The patch of chemotaxis protein CheY that this antibody Fv covers is a helical face of mixed hydrophobic and basic side chains, together with the loops beside it.

Target sequence: MEVTVGEEVISPVLTTTEFKLLTWLMRYPRKVCSREELLNACLPEGDTLDRTVDSHMSKLRKKLELAGLYGVPESIRGMGYRLGEKK

Starting binder: VH: QVQLVQSGAEVKKPGSSVKVSCKASGGSFSYNEYSWVRQAPGQGLEYLGWIFPLDDRTKYNEKFKGRVTITADKSTSTAYMELSSLRSEDTAVYYCARDSFSPELLLILFDYWGQGTMVTVSS VL: DVVMTQSPLSLPVTLGQPASISCRSSQSLEDYNGDSNLYWFQQRPGQSPRRLIYKVSNRSSGVPDRFSGSGSGTDFTLKISRVEAEDVGVYYCMQIPDGLYTFGQGTKLEIK

Modelled complex:
């Protein structure tokens, strides 16, 4: 299962929203991004609930686990999400 | 193999605008970032901005505020940079470059570079 | 606004001798997590630039181990342990504050 590829999309495992969230976090892997920041930057127009970010992150996290990438993105209680480190 | 092929050299008059194209092949256009950098003759590299074609996110160098517009056409796998209100100091080689998101969850900056497009601004 | 200042701007070196290029930022370049996103690029005559070093000290694929990067805070260094003829060109440092790419002014390496 491929997470991302520098070539054509071979199998789109991630949804567009999941890919946006992942790439947003990948720019600064240790920066904790608030749910509001992620909602405004990555989620479709009309989504107004912070729980919607959590739902996408849960699905993203499961798909990354299937690709052997565990513990990412990391939830930081009361603050939001970051990509984190494999450590 | 990824290639970035840019449009040909241009000669422009002050006050006009120029639009440089950057056609990507051999990779997924929408899922990578495309940056624009210029180099005046005998000078260093100067950043203009980037675009993420998947959702058209952009970031611009404030030095060029209001003069630079970066766009992407997913159907042709082509990024564009338009610079308006041209001045003689805008004479430069304009490069596009690709930033890649790797399977190891790393953003790899300036992975691939176009060949450059010379833009000459003279009366 | 972050300014990246390189020194020297011109670096004549004898083949086989070491070379060292300094890059200084006007502000600390560490992000919230204490990481520096400092890059080094090489531009050989007549060619597009290529990335040599990412995140201070990590060599890009295909870059010889005679190239090394170091530094922290505001002061960073690119070293070439033994200069070869193919190393002629201009070297740029770059930092990514707030998602903006800021280049140093370049260091021209020449064989004397």
């Amino acid at each position: 299962m491929e997470v991302t590829v520098g070539e054509e999309v071979i199998s789109p495992v991630l949804t567009t929203t999941e890919f946006k969230l992942l790439t947003w976090l990948m720019r600064y892997p240790r920066k904790v991004c608030s749910r509001e920041e992620l909602l405004n930057a990555c989620l479709p127009e009309g989504d107004t609930l912070d729980r919607t970010v959590d739902s996408h992150m849960s699905k993203l996290r499961k798909k990354l686990e299937l690709a052997g990438l565990y513990g990412v993105p990391e939830s930081i209680r009361g603050m939001g999400y970051r990509l984190g480190e494999k450590k | 193999q990824v290639q970035l092929v840019q449009s040909g050299a241009e000669v422009k008059k002050p006050g006009s605008s120029v639009k440089v194209s950057c056609k990507a092949s051999g990779g997924s256009f929408s899922y990578n970032e495309y940056s624009w950098v210029r180099q005046a003759p005998g000078q260093g590299l100067e950043y203009l901005g980037w675009i993420f074609p998947l959702d058209d996110r952009t970031k611009y160098n404030e030095k060029f505020k209001g003069r630079v517009t970066i766009t992407a056409d997913k159907s042709t796998s082509t990024a564009y940079m338009e610079l308006s209100s041209l001045r003689s100091e805008d004479t430069a080689v304009y490069y596009c470059a690709r930033d890649s998101f790797s399977p190891e969850l790393l953003l790899i900056l300036f992975d691939y570079w176009g060949q450059g497009t010379m833009v000459t601004v003279s009366s | 606004d972050v300014v990246m200042t390189q020194s020297p701007l011109s670096l004549p070196v004898t083949l086989g001798q070491p070379a060292s290029i300094s890059c200084r930022s006007s502000q600390s370049l560490e992000d919230y997590n204490g990481d520096s996103n400092l890059y080094w690029f090489q531009q050989r005559p007549g060619q597009s630039p290529r990335r040599l070093i990412y995140k201070v000290s990590n060599r890009s694929s295909g870059v010889p181990d005679r190239f090394s990067g170091s530094g922290s805070g505001t002061d960073f260094t690119l070293k070439i342990s033994r200069v070869e003829a193919e190393d002629v060109g201009v070297y740029y440092c770059m930092q990514i504050p707030d998602g903006l790419y800021t280049f140093g002014q370049g260091t021209k390496l020449e064989i004397k």

All structures and binding outcomes here are computed, not measured. Binder residues carry H: (heavy) or L: (light), target residues have no prefix, and numbering is sequential along each chain. Each variant is compared with the baseline, the best design so far.

## Variant 1: H:103 and H:104

Would H:proline 103 to isoleucine and H:glutamate 104 to arginine hurt binding?

Result: No, they are predicted to help, and become part of the baseline. In CDR-H3, the third heavy-chain binding loop, proline only grazes the target, whereas isoleucine rests against Val5, Ile10 and Leu22, a natural hydrophobic match. Arginine adds a backbone hydrogen bond to Lys86 where glutamate has no lasting contact. The pose also shifts, bringing H:Leu106 onto Val72 and Leu83, so neither substitution gets sole credit.

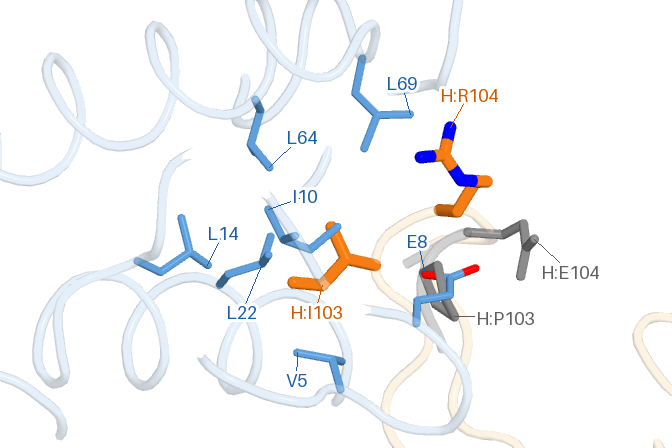
H:proline 103 to isoleucine and H:glutamate 104 to arginine, with old side chains gray, new ones orange, and target residues including Val5, Ile10 and Leu22 blue. The close-ups each come from a single predicted structure, whose polar contacts are dashed; only those that persist from model to model count as bonds in the text.

## Variant 2: H:32 and L:38

Which binds more strongly, the baseline or a variant with H:asparagine 32 to tyrosine and L:leucine 38 to phenylalanine?

Result: The baseline, by prediction. In CDR-H1, tyrosine trades a glancing touch on Gly6 for a hydrogen bond to Glu7, while L:38 stays off the target. Elsewhere, L:Tyr101 lets go of Arg27, but these contacts do not clearly explain the decline.

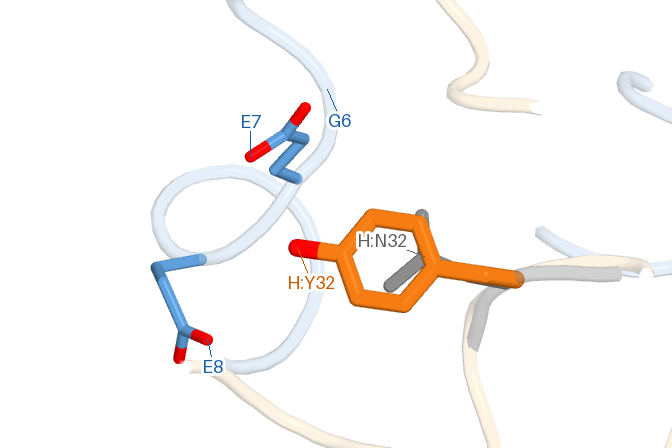
H:asparagine 32 to tyrosine beside Gly6, Glu7 and Glu8.

## Variant 3: H:102 and L:30

Is binding worse with H:serine 102 to asparagine and L:glutamate 30 to leucine?

Result: No, it is modelled as equivalent, and the baseline stays. Serine skims Met26, while asparagine's amide hydrogen-bonds to the Val3 backbone. L:30 remains at the fringe of Arg30. The light chain gains a backbone hydrogen bond but loses some packing, so the changes may cancel.

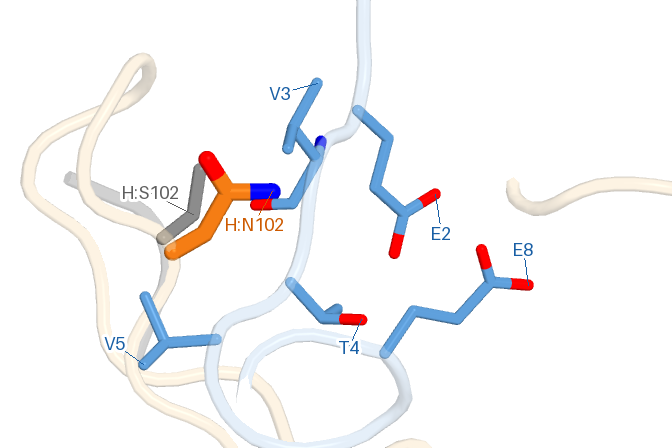
H:serine 102 to asparagine near Glu2, Val3 and Thr4.

## Variant 4: H:101, H:112 and L:37

Would H:phenylalanine 101 to tryptophan, H:tyrosine 112 to phenylalanine and L:asparagine 37 to tyrosine weaken binding?

Result: No, little effect is expected, so the baseline stands. Tryptophan keeps phenylalanine's contacts with Thr23 and Met26, and its larger ring reaches Val5 and Arg27. L:Tyr37 settles against Pro29, H:112 loses a faint touch on Glu7, and Arg30 loses some light-chain packing. The extra bulk brings no net gain.

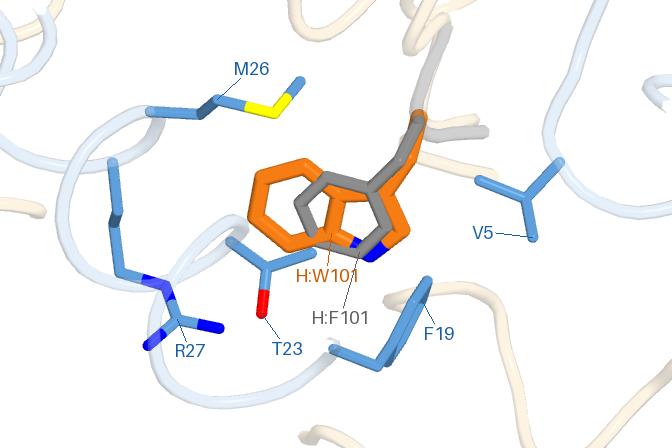
H:phenylalanine 101 to tryptophan among Val5, Thr23, Met26 and Arg27.

## Variant 5: H:57 and L:32

How does H:arginine 57 to lysine with L:tyrosine 32 to glycine rank against the baseline?

Result: The baseline is predicted to bind far more strongly. There, H:Arg57 lies against Trp24, and L:Tyr32 against Arg30, Val32 and Arg82. The variant cannot be placed reliably. Glycine has nothing to replace that ring, a plausible cause, though this pair cannot separate the two substitutions.

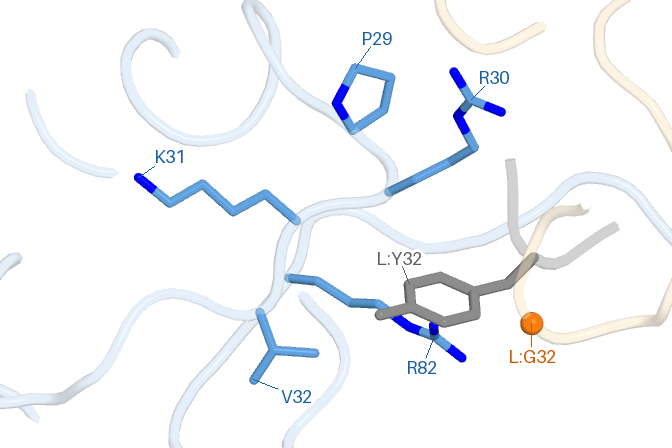
L:tyrosine 32 to glycine beside Arg30, Val32 and Arg82.

## Variant 6: H:32 and H:57

Is a variant with H:asparagine 32 to serine and H:arginine 57 to leucine a poorer binder?

Result: Yes, far poorer by prediction. The original asparagine only brushes Gly6, while arginine offers Trp24 a long, positively charged side chain, a common partner for aromatic rings. Leucine's lack of reach and charge may matter, but no dependable structure emerges to confirm it.

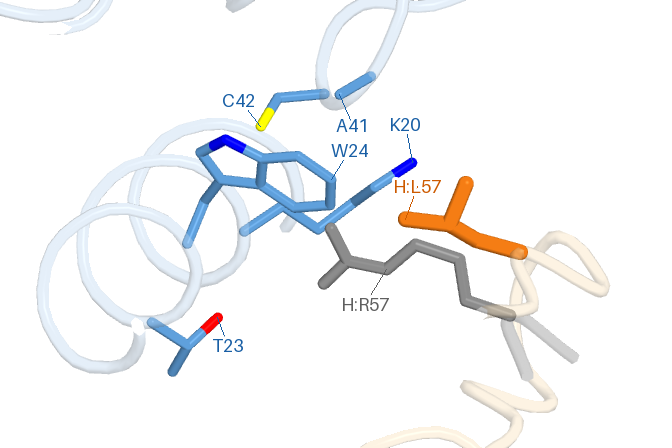
H:arginine 57 to leucine near Lys20, Trp24 and Ala41.

## Variant 7: H:31 and H:32

Would H:tyrosine 31 to lysine and H:asparagine 32 to leucine loosen the binder's hold?

Result: Yes, they are predicted to hurt. Tyrosine sits against Phe19, which lysine hardly reaches, and leucine gives up the light touch on Gly6. Losing the pairing of two aromatic rings is a likely cost, even though H:Phe52 picks up Lys20.

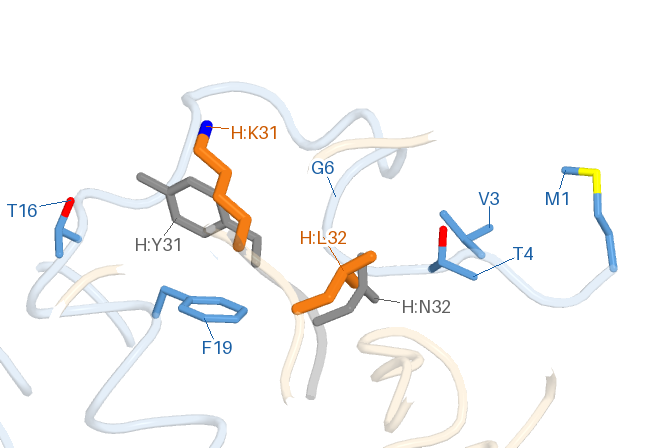
H:tyrosine 31 to lysine and H:asparagine 32 to leucine with Gly6, Thr16 and Phe19.

## Variant 8: H:106 and H:108

Which is stronger, the baseline or H:leucine 106 to tyrosine plus H:isoleucine 108 to valine?

Result: The baseline has the stronger computed binding. Leucine nestles against Val72, Leu83 and Lys86, whereas the larger, more polar tyrosine leaves them and merely skirts Glu2 and Met26. H:108 moves from Arg27 to Glu2, and H:Ile103 loses Leu22 as H:Leu105 gains it. The rearranged loop seems to fit the hydrophobic surface less well.

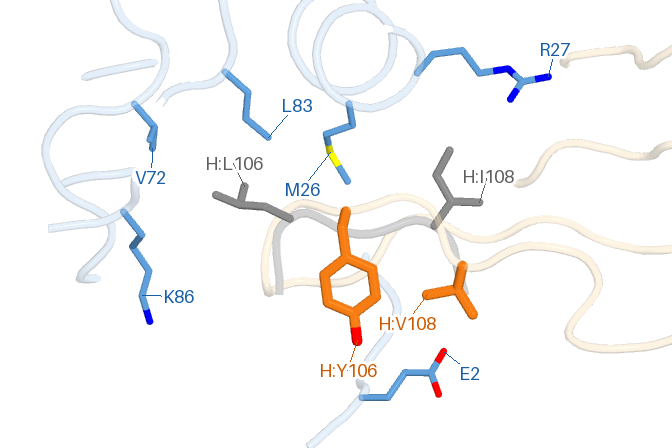
H:leucine 106 to tyrosine and H:isoleucine 108 to valine with Glu2, Arg27, Val72 and Leu83.

## Variant 9: H:101 and L:101

Is binding worse with H:phenylalanine 101 to tryptophan and L:tyrosine 101 to arginine?

Result: No, it is predicted to be equivalent, and neither is kept. Tryptophan holds Thr23 and Met26 and adds Phe19 and Arg27. In CDR-L3, arginine abandons tyrosine's hydrogen bond and packing with Arg27. Either those contacts are dispensable or tryptophan compensates.

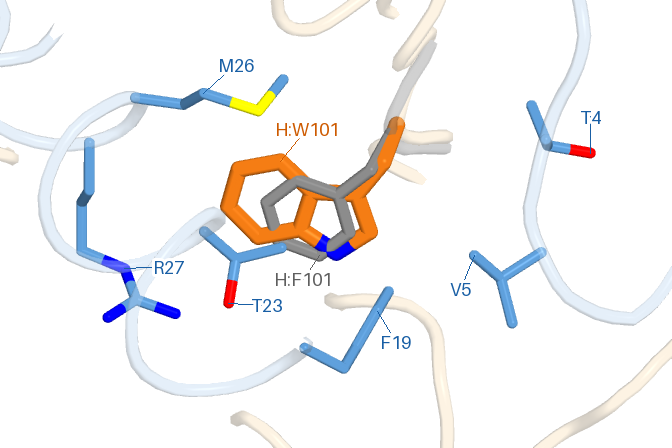
H:phenylalanine 101 to tryptophan beside Phe19, Thr23, Met26 and Arg27.

## Variant 10: H:100 to H:102

Would H:serine 100 to arginine, H:phenylalanine 101 to valine and H:serine 102 to histidine hurt binding?

Result: Yes, the predicted loss is large. Arginine gains packing and a hydrogen bond at Gly6, and histidine, like the serine it replaces, makes only faint contact. Valine reaches Val5, Phe19 and Met26 but loses Thr23, and L:Tyr101 releases Arg27. A small branched side chain may be a poor stand-in for a ring against this helix.

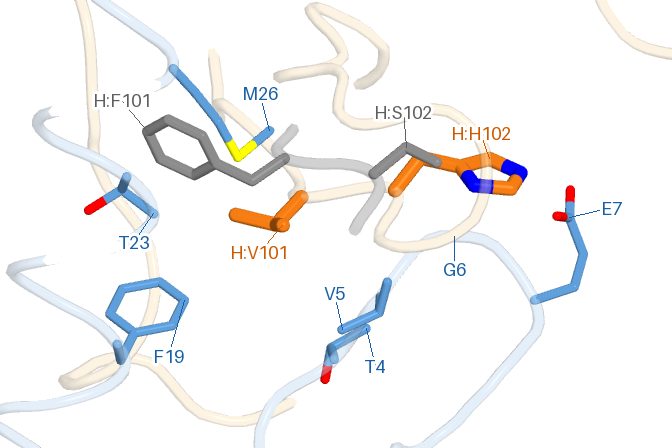
H:phenylalanine 101 to valine and H:serine 102 to histidine near Val5, Gly6, Thr23 and Met26.

## Variant 11: H:52, H:101 and H:106

How do H:phenylalanine 52 to tyrosine, H:phenylalanine 101 to glutamate and H:leucine 106 to valine together rank against the baseline?

Result: The baseline is modelled as far stronger. All three original residues pack against the target: H:Phe52 on Phe19, H:Phe101 on Thr23 and Met26, and H:Leu106 on Val72, Leu83 and Lys86. The variant finds no trustworthy binding position. Putting a charge on largely nonpolar surface could be costly, as could shortening the leucine.

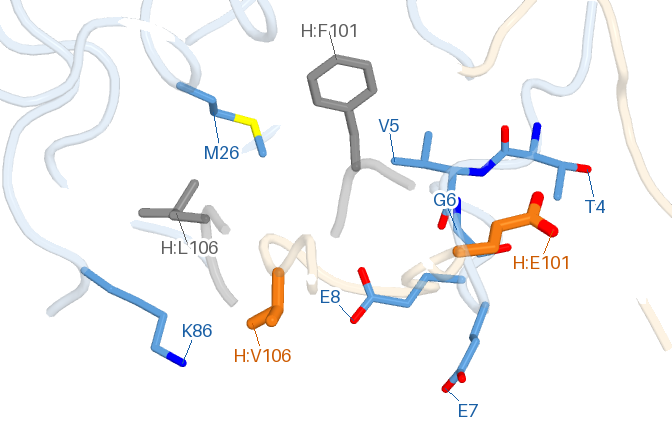
H:leucine 106 to valine and H:phenylalanine 101 to glutamate, overlaid on the baseline pose, near Val5, Met26 and Lys86.

## Variant 12: H:57, H:99 and H:112

Is a variant with H:arginine 57 to lysine, H:aspartate 99 to glycine and H:tyrosine 112 to threonine worse at binding?

Result: No, it is predicted to be better and becomes the baseline. Lysine keeps the positive charge and the Trp24 contact while adding Ala41. The other two substitutions remove marginal contacts with Arg27 and Glu7, and any of the three could contribute. L:Tyr101 again releases Arg27, so that contact looks optional. Since lysine is accepted here, the missing L:Tyr32 becomes the likelier problem in variant 5.

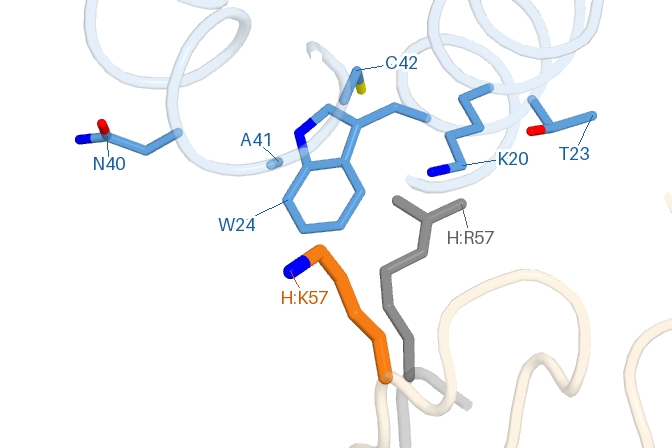
H:arginine 57 to lysine beside Trp24, Asn40 and Ala41.

## Variant 13: L:96 and L:97

Would L:isoleucine 96 to leucine and L:proline 97 to histidine weaken binding?

Result: No, they are expected to strengthen it, and both join the baseline. The old CDR-L3 residues only graze Arg27 and Arg30. Leucine now lies against Arg27 and Pro29 and makes a backbone hydrogen bond to Arg30, while histidine both packs and hydrogen-bonds with Arg30. Histidine offers polar atoms that proline lacks, and removing proline's constraint may let the loop sit closer.

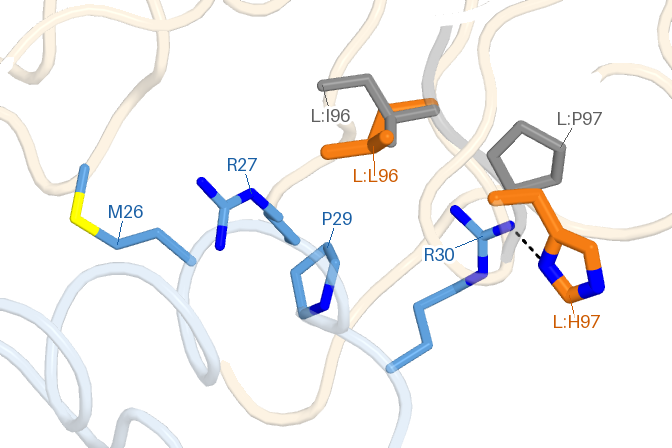
L:isoleucine 96 to leucine and L:proline 97 to histidine with Arg27, Pro29 and Arg30.

## Variant 14: H:102, H:107 and L:98

Which binds more strongly, the baseline or a variant with H:serine 102 to tyrosine, H:leucine 107 to phenylalanine and L:aspartate 98 to glycine?

Result: The prediction favors the baseline. H:102 switches from Glu2 to Glu7, while the other two positions remain peripheral. H:Phe101 loses Phe19, and L:Tyr32 loses Lys31 and Val32. Those indirect losses may outweigh new packing by H:Arg104 and H:Leu106.

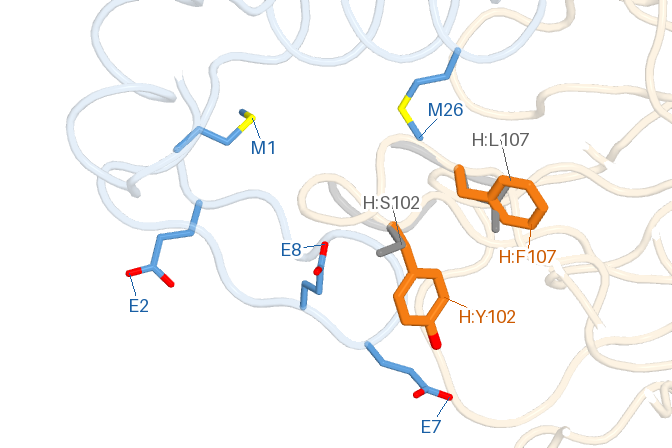
H:serine 102 to tyrosine and H:leucine 107 to phenylalanine near Glu2, Glu7 and Met26.

## Variant 15: H:101, L:37 and L:98

Is binding worse with H:phenylalanine 101 to tyrosine, L:asparagine 37 to serine and L:aspartate 98 to glutamate?

Result: No, it is computed to be equivalent, leaving the baseline unchanged. Tyrosine preserves the ring's contacts with Phe19, Thr23 and Met26, and its added hydrogen bond to Arg27 brings no evident benefit. Both light-chain positions stay at the edge of the interface.

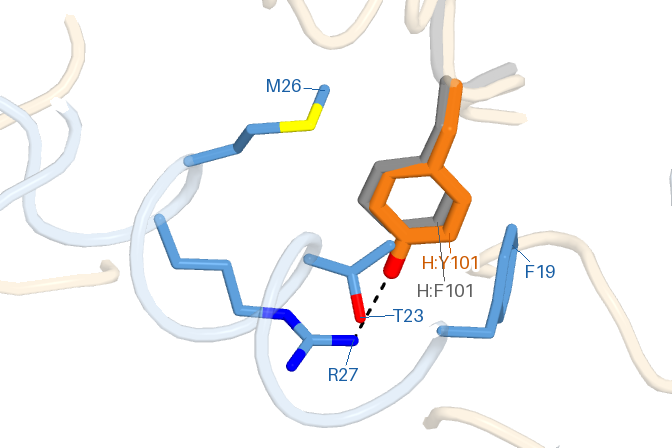
H:phenylalanine 101 to tyrosine among Phe19, Thr23, Met26 and Arg27.

## What this target wants

The best design is variant 13, which also carries the substitutions of variants 1 and 12. It is predicted to bind far better than the start, with a confidently modelled interface.

Final binder: VH: QVQLVQSGAEVKKPGSSVKVSCKASGGSFSYNEYSWVRQAPGQGLEYLGWIFPLDDKTKYNEKFKGRVTITADKSTSTAYMELSSLRSEDTAVYYCARGSFSIRLLLILFDTWGQGTMVTVSS VL: DVVMTQSPLSLPVTLGQPASISCRSSQSLEDYNGDSNLYWFQQRPGQSPRRLIYKVSNRSSGVPDRFSGSGSGTDFTLKISRVEAEDVGVYYCMQLHDGLYTFGQGTKLEIK

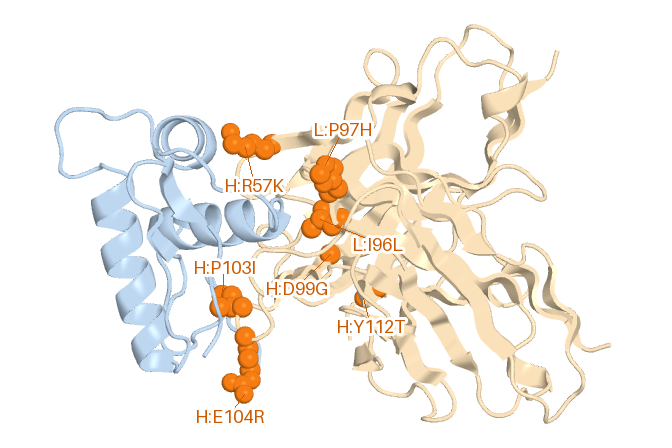
The final complex, with the target pale blue, the binder pale orange and side chains that differ from the start as orange spheres.

The predictions favor aromatic rings against the helix bearing Phe19, Thr23, Met26 and Arg27, supplied by H:Tyr31, H:Trp50, H:Phe52 and H:101, where phenylalanine, tyrosine and tryptophan all appear acceptable. They also favor aliphatic side chains at H:103, against Leu22, and H:106, against Val72 and Leu83. Around this core, H:Glu33 and H:Asp55 form salt bridges with Arg27 and Lys20, and a long basic residue at H:57 meets Trp24. The Arg30 loop is best served by L:Tyr32, L:Leu96 and L:His97.

Because the substitutions come in groups, single-position lessons remain inferences. Still, the predictions argue against removing the rings at H:31, H:101 or L:32, and every variant replacing H:Leu106 or H:Asn32 fares worse. They favor keeping that packing intact over adding hydrogen bonds at the rim.